Researcher: The site on this bacterial muconolactone isomerase domain-containing protein mixes greasy side chains with charged ones, so a binder has to cover hydrophobic surface without stranding a charge. Ours is a nanobody, and both chains are numbered sequentially, with no antibody scheme.

Target: MPKTNGILTILSRKPSVNAEQIMKVMPAEIRATVKLYLEGKIQQWFMQADGGGVIFILNCKEVEEARGIIEGLPFSTESLVDEQYIPIGPLLPLGILLDDKKPE

Starting nanobody: QVQLQESGGGLVQAGGSLRLSCAASGNIAIIIFMGWYRQAPGKERELVASIFDDGDTKYADSVKGRFTISRDNAKNTVYLQMNSLKPEDTAVYYCAAIIIPADADPGNLGAGRLYWGQGTQVTVSS

Predicted structure:
């Protein structure tokens, strides 16, 4: 029974980075992330409503695996973003209701 | 504002060929990805072929060697040459693209958007 279904990753534009720096790298970033999605490594992605960040759900069990993937992306190699990694999994109370091995 | 228009679908006999086209138009800065998906009745939509702005291509195993994707950057158009068609290729074919619109906020980390065409029917008769 898995405790972690993925790694939620938040990329945030660093305060010192201007729009020109972002746009120069944006095409390469999008290309790399779409390729990861097609390879099944990115489960889902979202844009933060203010445009200052993107959120990925990665198909990884460990933060270090997710970090290896994300740190290889152009925004990270060009030091344009800060990264946060949050392991995520099913809500345990609901999982108990769905798990046929639950005592009761 | 940005629109994708497919063309070239139709009815063809098994063993025949068709060429699909998809033209992107509107307020476009950069096209990162263009590809073809297909959906047969009762099946999920599947990627058939794709091409990235760096020229990298990918094909579904079921179409390798029979289908070829290509791109005319001057016309913002992607083509799918479909040879040796089989009845199992029968589906609605959808063009998809990841595009940065020309009016995108340049500081926005999520500037690219996914666009879909309306679909074109390909029917391969026995």
């Amino acid at each position: 029974m898995p405790k972690t279904n993925g790694i939620l990753t938040i990329l945030s534009r660093k305060p010192s980075v201007n729009a020109e720096q972002i746009m120069k790298v944006m095409p390469a970033e999008i290309r790399a992330t779409v390729k990861l999605y097609l390879e099944g490594k990115i489960q889902q992605w979202f844009m933060q409503a203010d445009g200052g960040g993107v959120i990925f759900i990665l198909n990884c069990k460990e933060v270090e695996e997710a970090r290896g993937i994300i740190e290889g992306l152009p925004f990270s190699t060009e030091s344009l973003v800060d990264e946060q990694y949050i392991p995520i999994g099913p809500l345990l109370p609901l999982g108990i209701l769905l798990d046929d091995k639950k005592p009761e | 504002q940005v629109q994708l228009q497919e063309s070239g679908g139709g009815l063809v006999q098994a063993g025949g060929s068709l060429r699909l086209s998809c033209a992107a138009s509107g307020n476009i800065a950069i096209i990162i990805f263009m590809g073809w998906y297909r959906q047969a009745p009762g099946k999920e939509r599947e990627l058939v072929a794709s091409i990235f702005d760096d020229g990298d291509t990918k094909y579904a195993d079921s179409v390798k060697g029979r289908f070829t994707i290509s791109r005319d950057n001057a016309k913002n158009t992607v083509y799918l040459q479909m040879n040796s068609l089989k009845p199992e290729d029968t589906a609605v074919y959808y063009c998809a693209a990841i595009i940065i619109p020309a009016d995108a906020d340049p500081g926005n980390l999520g500037a690219g958007r996914l666009y879909w065409g309306q679909g074109t029917q390909v029917t391969v008769s026995s």

How do they meet?

Modeller: The complexes are models, and every binding outcome is a prediction drawn from them, not a measurement. The nanobody's CDR1 and CDR2 lie along a helical stretch of the target from P27 to L38, where CDR2 aspartates face the target's R31 and K35. CDR3 reaches toward the target's strand residue R13 and the loop around G51.

Researcher: What does D56F do in the nanobody's CDR2?

Modeller: Predicted affinity decreases. D56 forms a salt bridge with the target's K35, whereas phenylalanine can only rest against the lysine, and the binder's D53 also loses its packing with the target's R31. The missing charge pair is the likely cost, and the starting design remains the incumbent.

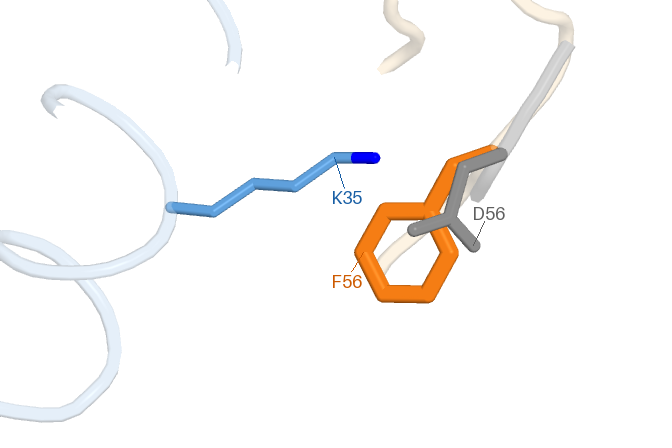
D56F beside the target's K35, with the old side chain gray, the new one orange and target residues blue. The close-ups each come from a single predicted structure, whose polar contacts are dashed; a bond that most other predictions lack is treated as absent in the text.

Researcher: And I100F+P106M+N108T, all in CDR3?

Modeller: That mutant ranks far worse. In the incumbent, I100 contacts the target's I30, P106 its A19 and M23, and N108 its G51. The mutant cannot be placed reliably, so there are no new contacts to interpret and no single change to blame.

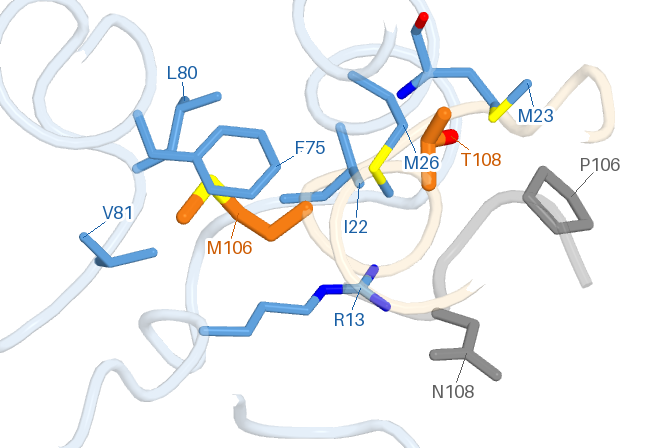
P106M and N108T laid onto the incumbent's pose, near the target's R13, I22, M23, M26 and F75.

Researcher: What about I32Y+S50I+G107I, with a change in each CDR?

Modeller: Predicted affinity is far lower. Originally, I32 nestles against the target's P27, I30 and R31, S50 grazes its L38, and the backbone of G107 hydrogen-bonds to its R13. Each replacement is larger, so crowding is possible, but the binding geometry is too uncertain to tell.

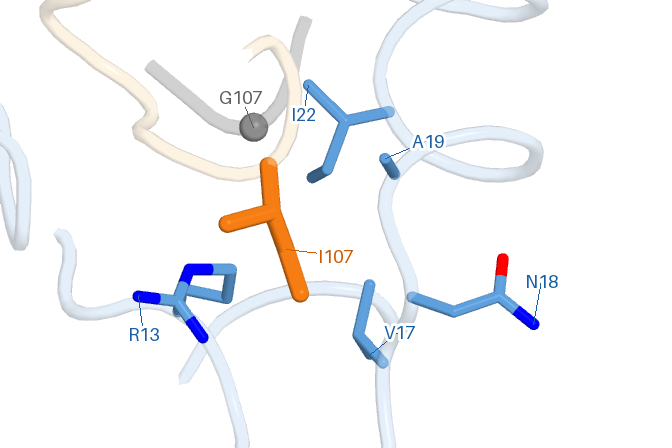
G107I near the target's R13, V17, N18, A19 and I22.

Researcher: How does F52Y+P106V+G110H compare?

Modeller: It ranks about the same, and the incumbent stays. Y52 keeps the phenylalanine's contacts with the target's R31, V34 and K35 but gives up L38, which the binder's F33 picks up. V106 keeps the target's A19 but loses M23, and the hydrogen bond from the binder's G107 disappears. Meanwhile H110 settles against the target's I30 and V54, where glycine made little contact, and the binder's L109 reaches V81. Gains and losses may cancel.

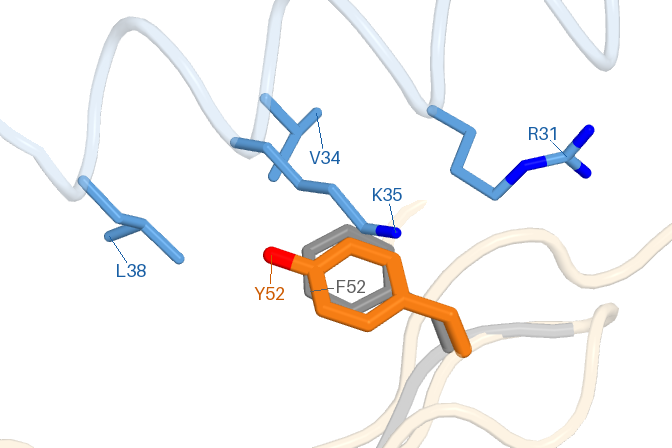
F52Y among the target's R31, V34, K35 and L38.

Researcher: What happens with I32L+G107P+N108D?

Modeller: It is predicted to impair binding severely. The original residues touch the target's helix around I30, its R13 and its G51, respectively, but no trustworthy arrangement emerges for the mutant. Leucine moves a branch, proline restricts the backbone and aspartate adds a charge, and their effects cannot be separated.

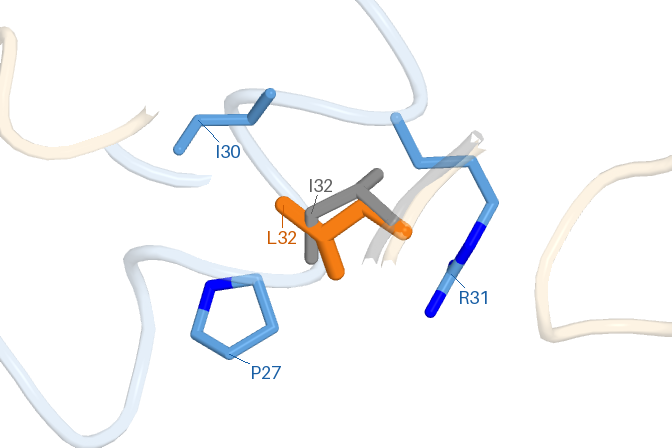
I32L beside the target's P27, I30 and R31.

Researcher: What does K58R do in CDR2?

Modeller: Predicted affinity increases, making this the incumbent. K58 only brushes the target's L38, while arginine lies along its K35 and forms a salt bridge with its E39. The longer, broader side chain may suit this spot, though it also brings positive charge close to K35, so the bridge's net worth is uncertain.

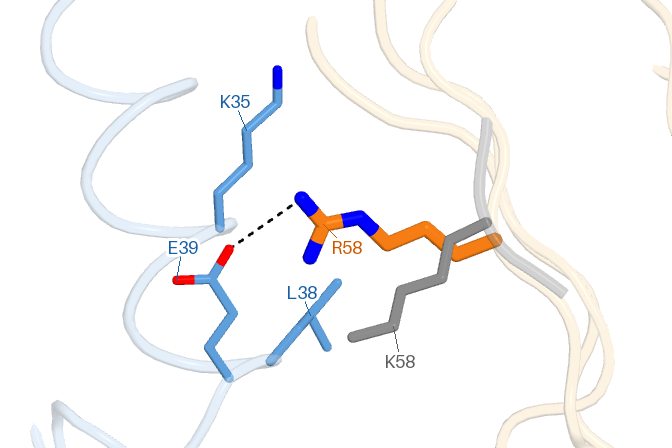
K58R with the target's K35, L38 and E39.

Researcher: With R58 in place, what about G110N in CDR3?

Modeller: Predicted affinity is essentially unchanged. Like glycine, asparagine only skims the target's M26, M47 and V54. There seems to be room for a side chain, but this one finds no firm contact, and the incumbent stands.

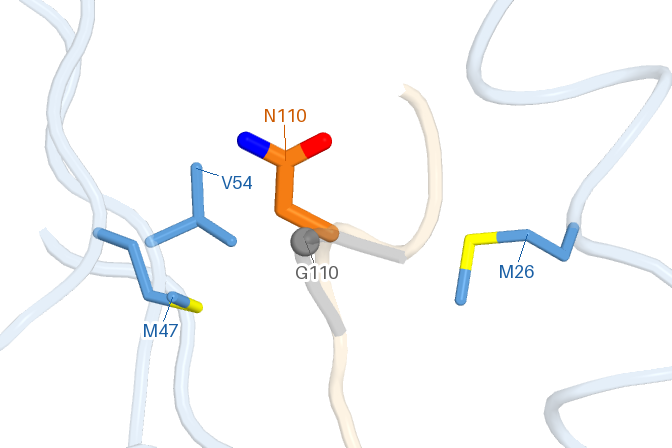
G110N near the target's M26, M47 and V54.

Researcher: And D53N, which removes a charge from CDR2?

Modeller: The mutant ranks about level with the incumbent. D53 lies against the target's R31 in a salt bridge, and asparagine makes a hydrogen bond to it instead. A neutral partner may suffice because the binder's D54 also pairs with that arginine. D53 is retained.

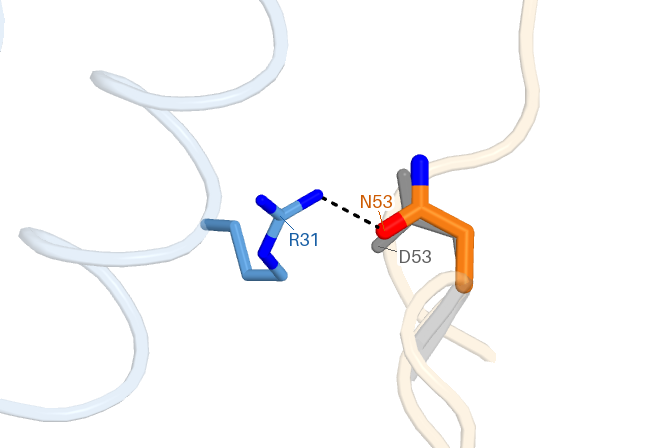
D53N facing the target's R31.

Researcher: How does F33Y+F52L+G107S fare?

Modeller: Predicted affinity decreases sharply. Y33 touches the target's V34 as phenylalanine does, but L52 keeps only V34 and K35, losing L38. The binder's framework L47 also leaves L38, while its R58 shifts there from K35. In CDR3, S107 lacks glycine's backbone hydrogen bond to the target's R13. Thinner coverage of the helix may matter, but no change is isolated.

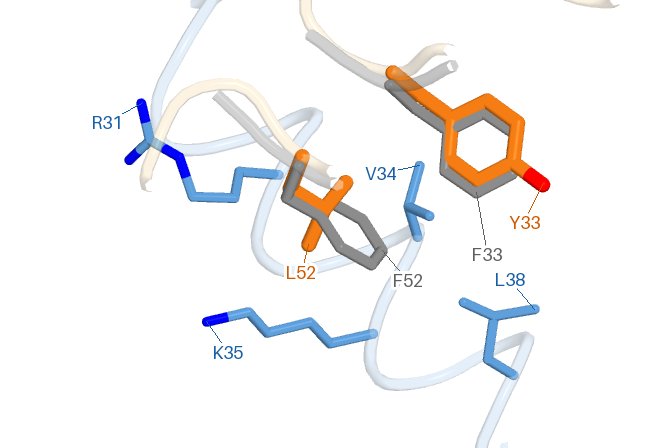
F52L and F33Y along the target's R31, V34, K35 and L38.

Researcher: What about I99V+L109I+G110N in CDR3?

Modeller: It ranks better and becomes the incumbent. Position 99 makes no consistent contact either way, and N110 touches the target only lightly. I109 preserves leucine's backbone hydrogen bond to the target's G51 and its packing with R13, G52, G53 and F75, but loses S12, I22 and V54. The binder's P106 also lets go of the target's A19 and M23.

The contacts do not explain the gain. G110N alone makes little difference, so the two aliphatic changes, or the combination, may favor a better loop shape.

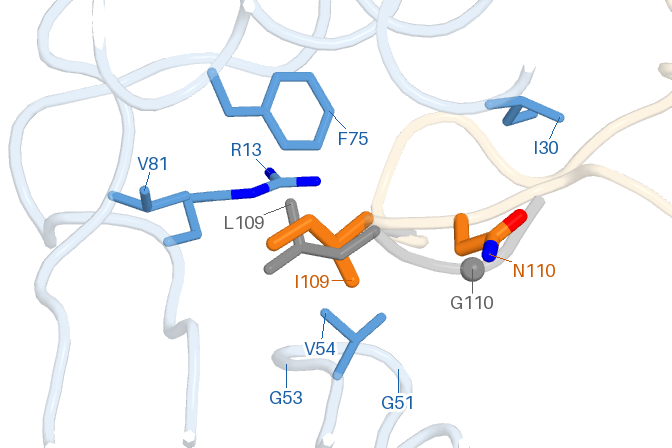
L109I and G110N near the target's R13, I30, G51, G53, V54 and F75.

Researcher: On that background, what does G107R+N108K+R113E do?

Modeller: Predicted affinity is higher, and all three CDR3 changes enter the incumbent. R107 keeps the backbone hydrogen bond to the target's R13, so glycine is not required for it. K108 rests on the target's M47, which asparagine only grazes, and the binder's I109 and N110 gain contact with M47 and I30, respectively. Position 113 stays clear of any lasting contact. Closer packing, perhaps through lysine's hydrocarbon stem, could explain the result, though the credit belongs to the set.

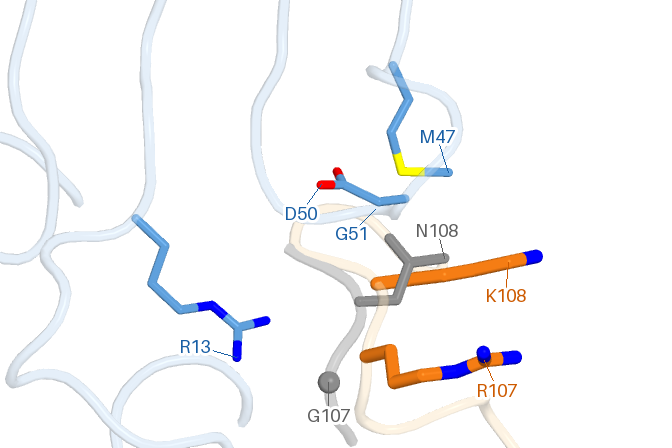
N108K and G107R near the target's R13, M47, D50 and G51.

Researcher: And D54E+R107Y+N110D?

Modeller: This mutant ranks far worse. E54 keeps aspartate's salt bridges to the target's R31 and K35, and Y107 keeps the backbone bond to R13 while adding contact with A19. However, D110 loosens asparagine's contact with the target's I30, and the binder's L47 and D53 lose their packing with L38 and R31. A carboxylate among hydrophobic residues may be costly, but the other changes could contribute.

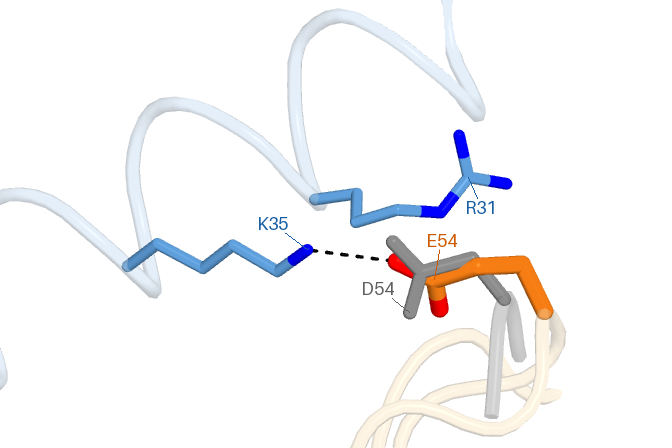
D54E beside the target's R31 and K35.

Researcher: What does R58Q do by itself?

Modeller: Predicted affinity holds roughly steady, so R58 stays. Glutamine just brushes the target's L38, giving up the salt bridge with E39 and the packing with K35, but also escaping K35's like charge. Those effects may offset each other. The bridge looks dispensable here, so it is an incomplete explanation for arginine's advantage over lysine.

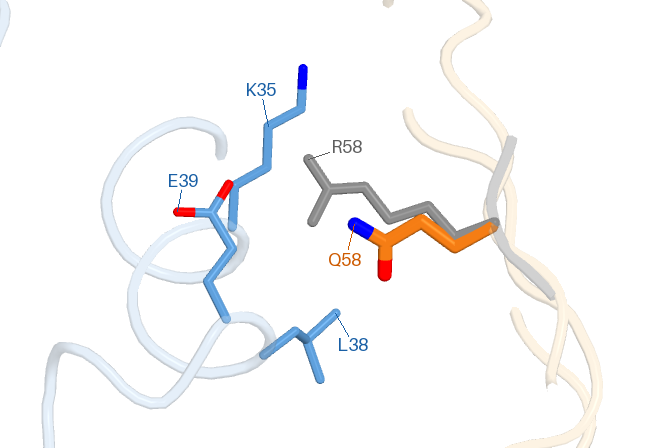
R58Q near the target's K35, L38 and E39.

Researcher: How about F33Y+R58W+A104F?

Modeller: Predicted affinity is much lower. Y33 presses on the target's V34 and L38, and F104 on its M23 and M26, where the old residues make only slight contact. W58 has no stable contact to replace arginine's, and the binder's I109 loses the target's M47. Since glutamine is tolerated at 58, the lost salt bridge alone is an unlikely cause. The added bulk may disturb the fit.

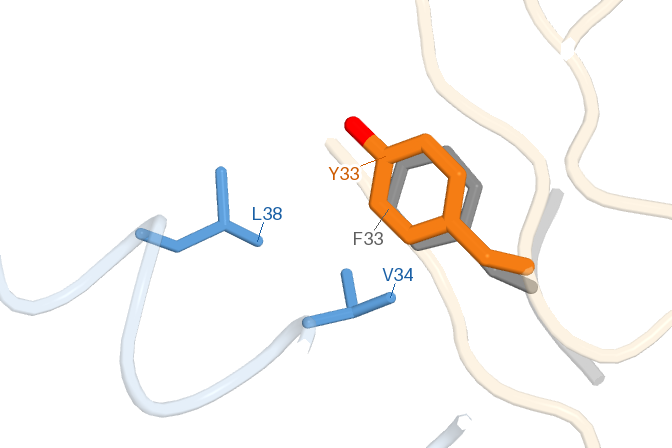
F33Y beside the target's V34 and L38.

Researcher: What happens with I32Q in CDR1?

Modeller: It is predicted to impair binding greatly. Isoleucine fits against the target's P27, I30 and R31, and with glutamine the models reach no dependable complex. This single change suggests that the patch needs a hydrophobic partner. The mutants carrying tyrosine or leucine here also rank far worse, so shape may matter too, although both have other changes.

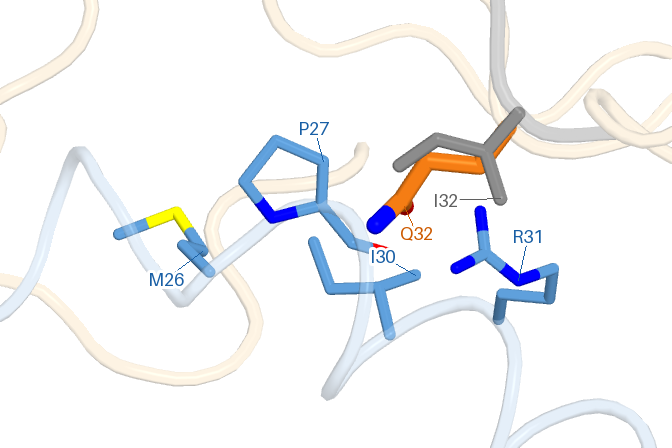
I32Q laid onto the incumbent's pose, near the target's M26, P27, I30 and R31.

Researcher: And D56E in CDR2?

Modeller: It ranks about the same, leaving D56 in place. Glutamate keeps both the packing and the salt bridge with the target's K35. Taken with D56F, this suggests that the negative charge matters more than the exact length.

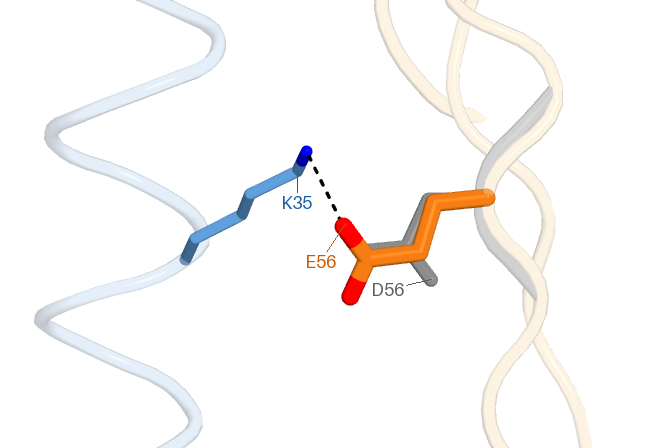
D56E facing the target's K35.

Researcher: Which design comes out best overall?

Modeller: The one carrying K58R+I99V+G107R+N108K+L109I+G110N+R113E. It ranks far better than the start, and its interface is modelled with confidence.

Final nanobody: QVQLQESGGGLVQAGGSLRLSCAASGNIAIIIFMGWYRQAPGKERELVASIFDDGDTRYADSVKGRFTISRDNAKNTVYLQMNSLKPEDTAVYYCAAIVIPADADPRKINAGELYWGQGTQVTVSS

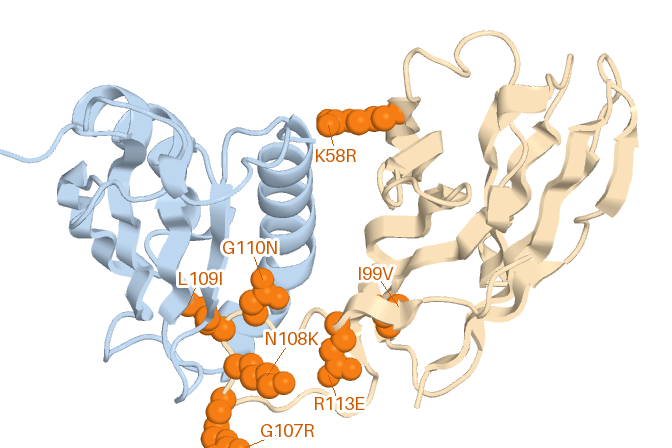
The final complex, with the target pale blue, the binder pale orange and side chains that differ from the start as orange spheres.

Researcher: So what does this target want from a binder?

Modeller: The predictions favor hydrophobic coverage of its helix, with acidic partners for its R31 and K35. On the binder, that means isoleucine at 32, supported by I30 and I100, an aromatic ring at 52, and L47 against the target's L38. Position 56 favors either acid and D54 pairs with both basic residues, while 53 also accepts asparagine and 58 takes arginine or glutamine.

In CDR3, they favor an aliphatic residue at 109 against the target's F75 and glycine-rich loop, backbone hydrogen bonds from 107 and 109 to the target's R13 and G51, and packing on its M47, as K108 and I109 provide in combination. The clearest things to avoid are a polar replacement such as glutamine at 32 and phenylalanine in place of the acid at 56. An acid at 110 and several bulky replacements at once also look unfavorable, though that evidence comes only from combined changes.